The target is the uncharacterized protein AF_0022 from Archaeoglobus fulgidus.

Target sequence: MKVKVTLSAVQFRSLVDYESRSFHLDLGEGSTLGDAVRAVEEMLSAEIEPLLERGNVRIMMNNSLVDYQKEKNRVLNDGDALIFITPISGG

Starting binder sequence: SPELERLMQLFDDILDEIAFVLDMADHYSLDDLIALLSFLIELIEELMRHMKATGSPIFDDYIRRLNIVKKRLKKIRKIVKKELKAKEAKEQSQ

Backbone model:
Amino acid sequence: MKVKVTLSAVQFRSLVDYESRSFHLDLGEGSTLGDAVRAVEEMLSAEIEPLLERGNVRIMMNNSLVDYQKEKNRVLNDGDALIFITPISGG
Amino acid sequence: SPELERLMQLFDDILDEIAFVLDMADHYSLDDLIALLSFLIELIEELMRHMKATGSPIFDDYIRRLNIVKKRLKKIRKIVKKELKAKEAKEQSQ
Repeated sequence: MKVKVTLSAVQFRSLVDYESRSFHLDLGEGSTLGDAVRAVEEMLSAEIEPLLERGNVRIMMNNSLVDYQKEKNRVLNDGDALIFITPISGG
Repeated sequence: SPELERLMQLFDDILDEIAFVLDMADHYSLDDLIALLSFLIELIEELMRHMKATGSPIFDDYIRRLNIVKKRLKKIRKIVKKELKAKEAKEQSQ
């Protein structure tokens, strides 16, 4: 299955070229949101899950903000869109 | 003052994120773009609230500029909403 990923958050500025911050992931059927995050971590050779857990980055999935800790085991569907964004309220 | 420097850096970071979203607008579904624009407008409003709370006149020009950007984002969101409505009307007639 394919999931669209956009790395909008400023934290990705140093990790990936501007034109490469929007792409598709190929995932096995039944993959979860956490599986997608780990796939992005592998692709970038960077730890992203700590950023999500600390609230330095948030995920918008299909036009809704996601509570990652509660929803990381949520099964994804083909064509889902994940947008990694920067929140203001990190403290 | 670390707080003032933090808010000035956040201003730059938010403008960069806005520019990225607008540059990549064609990469989003119309629904996702509307949600992103709504989020960015809320981000601007929150930043202005923090800047106002400092009481520092250094931010008067920053706040003025953020209001200009916010108004532009609201106009763009209105256009995208019209496009979505037109697309949905077309799909219903087919």

Nothing here has been measured in an assay: the structures and all effects on binding are a model's predictions.

The first design carries His27Gln, in helix 1 of the binder, and the predicted effect on binding is neutral. The variant fares as poorly as the starting binder. Neither can be placed on the target with confidence, so there are no reliable contacts to compare. The starting sequence remains the template, meaning the best design so far, on which the next mutation is made.

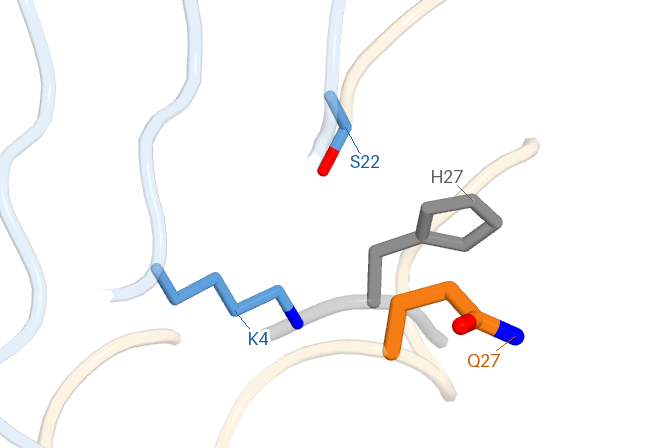
His27Gln with target Lys4 and Ser22, showing the old side chain in gray, the new one in orange and the target's residues in blue. Only one of the repeated predictions is pictured each time, with dashes for its possible hydrogen bonds; the description keeps to bonds found in a majority of the models.

Leu47Ile, in helix 2, is likely to be neutral for binding relative to the template. The mutation moves the branch point of an aliphatic side chain while keeping its size and hydrophobicity. The binding mode is as uncertain as before, and Leu47 is retained.

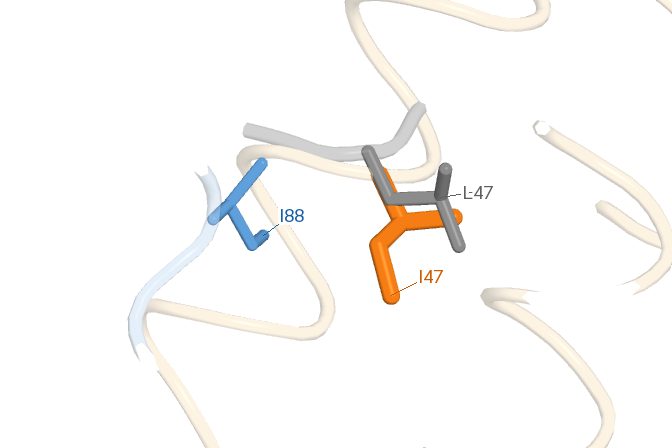
Leu47Ile, shown with target Ile88.

For Phe39Tyr, in helix 2, the expected effect on affinity is beneficial. Where the phenylalanine version has no settled position, the binder now adopts a defined one. Tyr39 lies against target Met60, Leu65 and Ile85 and forms a hydrogen bond to the backbone of target Thr86. The two side chains differ by a single hydroxyl, which suggests that this site rewards a ring able both to cover a hydrophobic patch and to reach a polar partner at its edge. This design becomes the template.

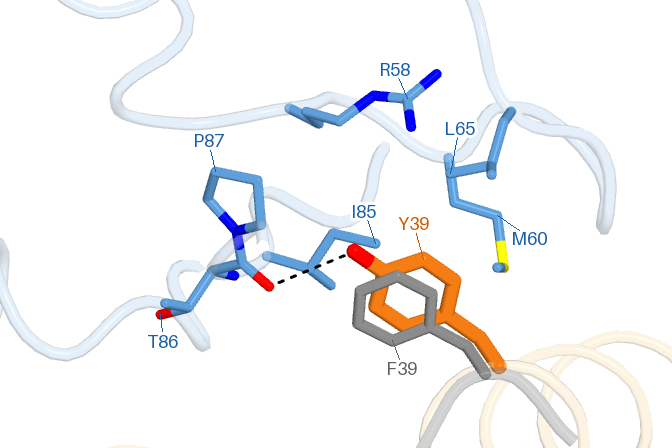
Phe39Tyr among target Met60, Leu65, Ile85 and Thr86.

The binder is next altered by Asp13Asn, in helix 1, and its modelled grip on the target stays about as it was. Asp13 touches target Val10 and forms a salt bridge with target Arg13; the neutral amide keeps only the Val10 contact. Elsewhere, binder Met24, Asp32 and Ala35 gain packing against target Tyr18, Ile83 and Met60, respectively, while binder Phe20 loses touch with target Thr6. Either the salt bridge contributes little or these adjustments offset its loss. The template keeps Asp13.

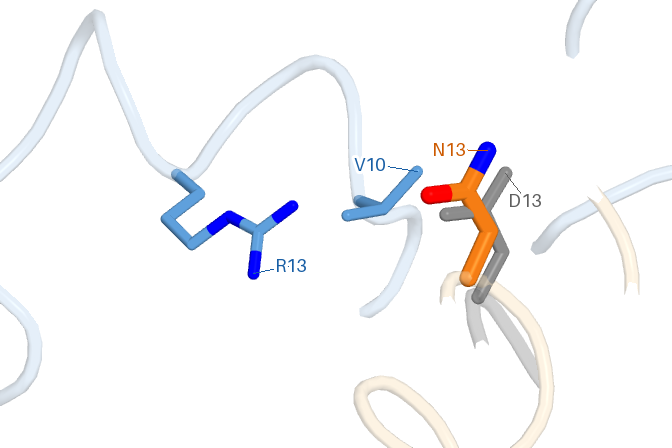
Asp13Asn beside target Val10 and Arg13.

With His27Asp in helix 1, predicted affinity roughly matches that of the template. Both residues make a hydrogen bond to target Lys4 through their own backbone, which may explain why the side chain matters little. Binder Met24 gains contact with target Tyr18, while binder Tyr28 and Leu36 lose their packing against target Thr6 and Ile83. The mutation is not carried forward.

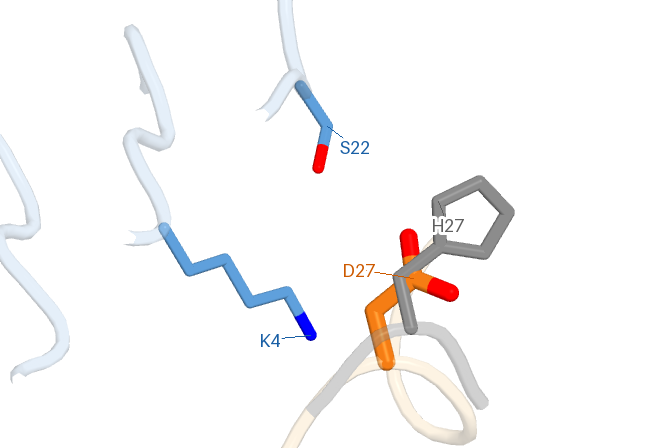
His27Asp, shown with target Lys4 and Ser22.

The next design carries Phe20Tyr, in helix 1, and the predicted effect is unfavorable for binding. Phe20 nestles among target Thr6, Ser8, Tyr18 and Arg21, whereas the tyrosine variant cannot be docked reliably. Although these neighbors are polar, they may leave neither room nor a well-aligned partner for a hydroxyl at the tip of the ring. The same chemical change that helps at position 39 thus hurts here, and Phe20 stays.

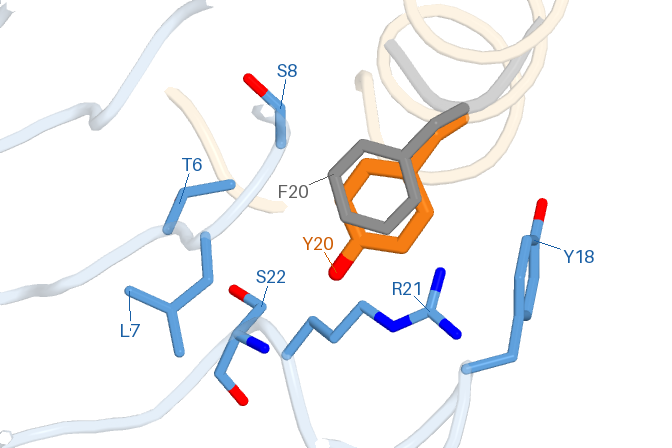
Phe20Tyr among target Thr6, Ser8, Tyr18 and Arg21.

Asp32Trp, in helix 2, is predicted to be detrimental to binding relative to the template. Asp32 only grazes target Asn62, Asn63 and Ala81, and with tryptophan the complex loses its defined arrangement. Light contact need not mean that a cavity is waiting to be filled: the indole is probably too bulky for this part of the interface. The template is unchanged.

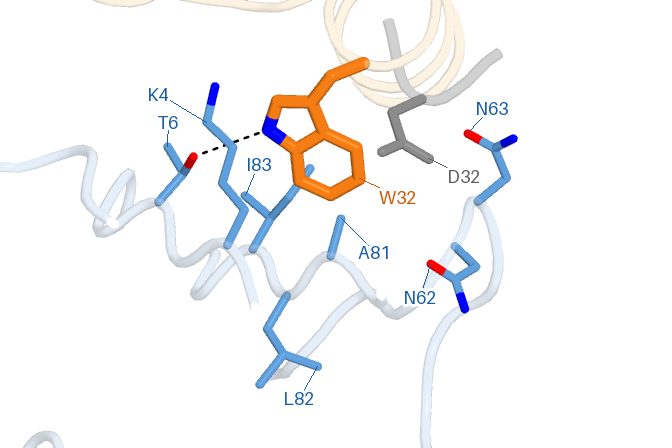
Asp32Trp with target residues including Asn62, Asn63, Ala81 and Ile83.

For Leu36Met, in helix 2, the computed effect on affinity is detrimental. Leu36 rests against Ile83 on a target strand, and with methionine the binder's placement becomes uncertain. Both side chains are hydrophobic, so shape is the likelier cause, with branched leucine fitting better than a longer, more flexible chain. Leu36 is kept.

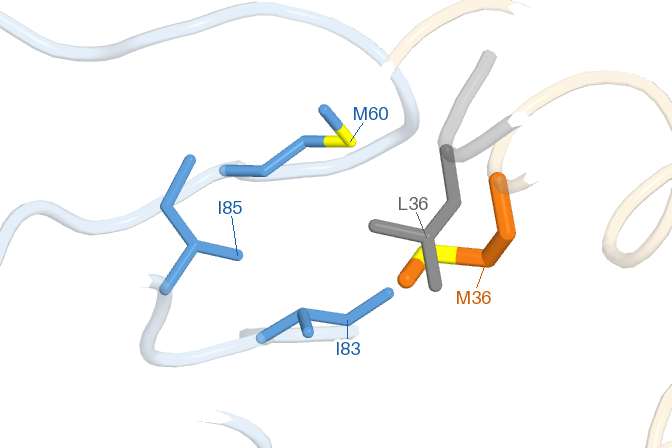
Leu36Met alongside target Met60, Ile83 and Ile85.

The binder is altered by Asp32Ser, in helix 2, and its modelled grip on the target tightens. In place of the aspartate's glancing contacts, serine forms a hydrogen bond to the backbone of target Asn62. Binder Ala35 also settles against target Met60, and binder Met24 against target Tyr18. Taken with the tryptophan result, this suggests that a small, neutral, polar residue lets the helix sit comfortably against the target loop. The design becomes the template, now carrying Tyr39 and Ser32.

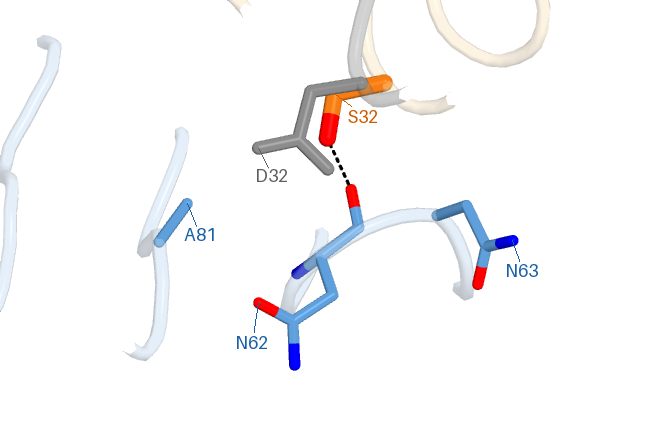
Asp32Ser beside target Asn62, Asn63 and Ala81.

With Leu43Trp in helix 2, predicted affinity rises greatly relative to the template. Tryptophan contacts the same target loop residues as leucine, Thr86 and Ile88, but its broad ring presumably covers them more fully. Other contacts shift as well. Binder Tyr28 gains a hydrogen bond to target Ser8, and binder His50 meets target Gly90 and bonds to its backbone, while binder Glu17 gives up its packing against Thr86. The gain may therefore reflect both local burial and better seating of the whole binder. Trp43 joins the template.

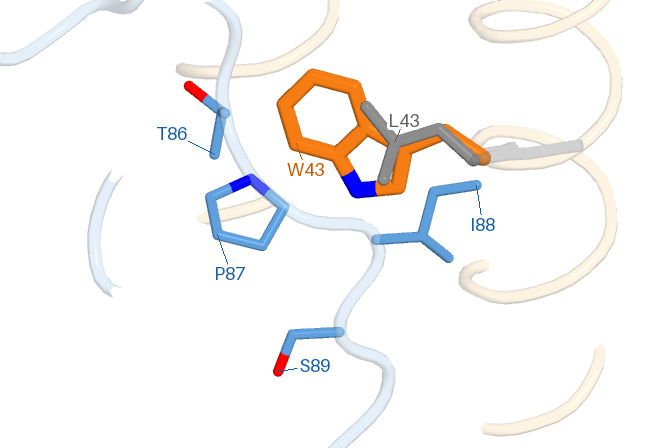
Leu43Trp with target Thr86, Pro87, Ile88 and Ser89.

The next design carries Tyr39Phe, in helix 2, and the predicted effect is strongly unfavorable for binding. In the template, Tyr39 packs against target Leu65, Ile85, Thr86 and Ile88 and makes hydrogen bonds to the backbone of the latter two. Without its hydroxyl, no dependable binding mode remains, even with Ser32 and Trp43 present. These directional bonds appear to anchor the helix in a way that the ring alone cannot, and Tyr39 is retained.

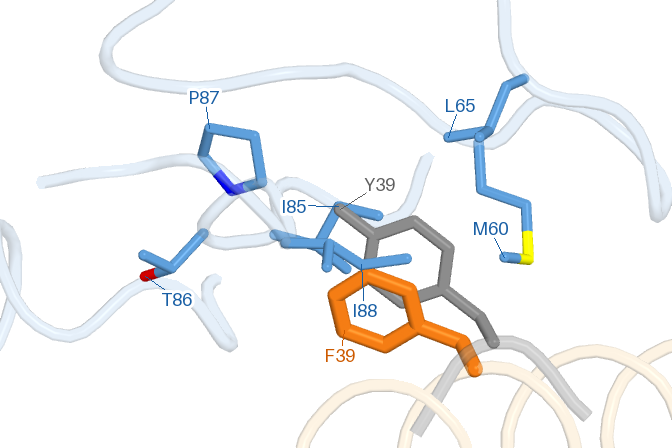
Tyr39Phe among target Leu65, Ile85, Thr86 and Ile88.

His27Glu, in helix 1, is expected to be about neutral for binding relative to the template. Glutamate preserves the backbone hydrogen bond to target Lys4, and trades the histidine's hydrogen bond and packing with target Ser22 for a salt bridge and packing with Lys4. Binder Arg6 gains a hydrogen bond to the backbone of target Gly91, but binder His50 loses its bond to target Gly90, and binder Met24 parts from target Tyr18. The exchanges seem to cancel, so the template keeps His27.

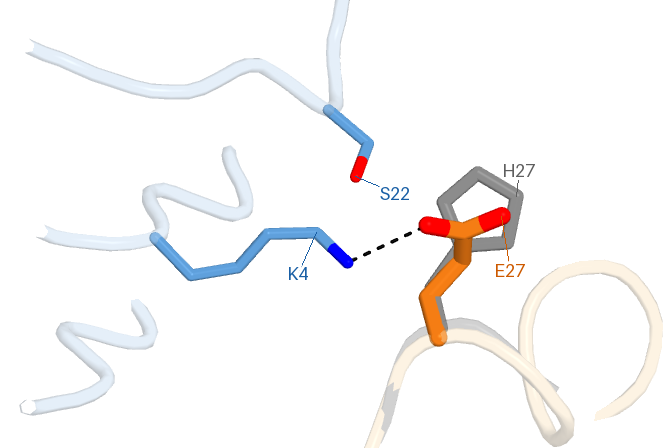
His27Glu, shown with target Lys4 and Ser22.

For Tyr28Ser, in the loop between helices 1 and 2, the predicted effect on affinity is severely detrimental. Tyr28 lies across target Thr6 and Ile83 and makes a hydrogen bond to target Ser8; the serine variant has no well-defined position on the target. Serine keeps a hydroxyl but lacks the ring, which probably supplies both the packing surface and the reach needed for that bond. Tyr28 stays.

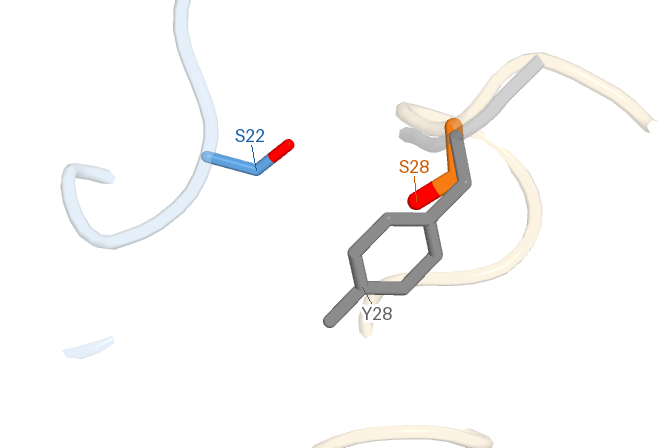
Tyr28Ser with target Ser22, the old binder laid onto the new pose.

The binder is altered by Arg6Thr, in helix 1, and its modelled grip on the target loosens. Arg6 reaches Gly91 at the end of the target chain, which the shorter threonine only brushes. Lost reach is one possible cause, and threonine's weaker preference for helices is another; so small a contact does not settle the matter. Arg6 is retained.

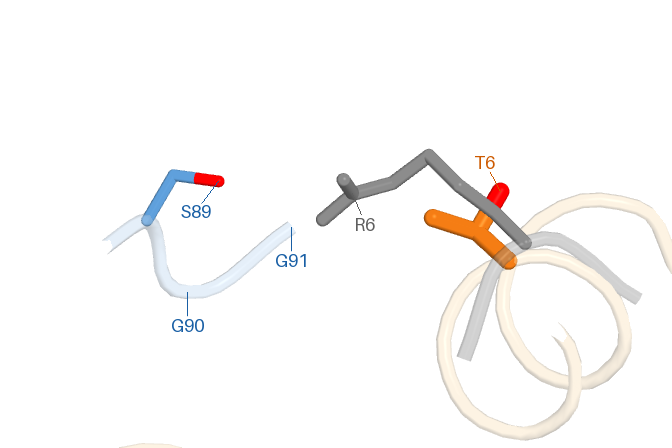
Arg6Thr near target Ser89, Gly90 and Gly91.

The best design of the series combines Asp32Ser, Phe39Tyr and Leu43Trp. It has a confidently modelled interface and is predicted to bind far better than the starting sequence.

Final binder sequence: SPELERLMQLFDDILDEIAFVLDMADHYSLDSLIALLSYLIEWIEELMRHMKATGSPIFDDYIRRLNIVKKRLKKIRKIVKKELKAKEAKEQSQ

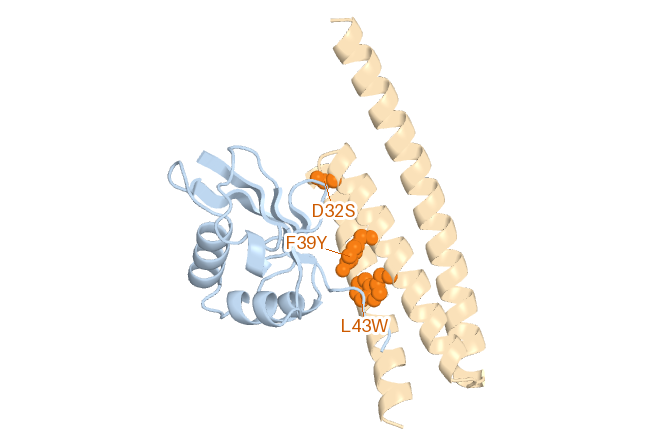
The whole final complex, with the target in pale blue, the binder in pale orange and the side chains that differ from the start as orange spheres.

For this target, the predictions favor a binder whose helix 2 presents large aromatic side chains to the target segment from Ile85 to Ile88. Binder position 39 calls for tyrosine, combining hydrophobic packing with hydrogen bonds to the target backbone, and position 43 does much better with tryptophan than with leucine. Along the same helix, leucine is preferred at 36, against target Ile83, and a small polar serine at 32, beside target Asn62. On helix 1 and the following loop, the favored residues are phenylalanine at 20 and tyrosine at 28, both near target Thr6 and Ser8, along with the long arginine at 6.

Binder positions 13 and 27 tolerate the polar replacements tried, and neither removing a salt bridge at the first nor adding one at the second appreciably changes predicted affinity. The changes to avoid, according to the predictions, are removing the hydroxyl at 39, adding one at 20, giving up the ring at 28, placing a bulky residue at 32, exchanging leucine for methionine at 36 and shortening the side chain at 6 to threonine.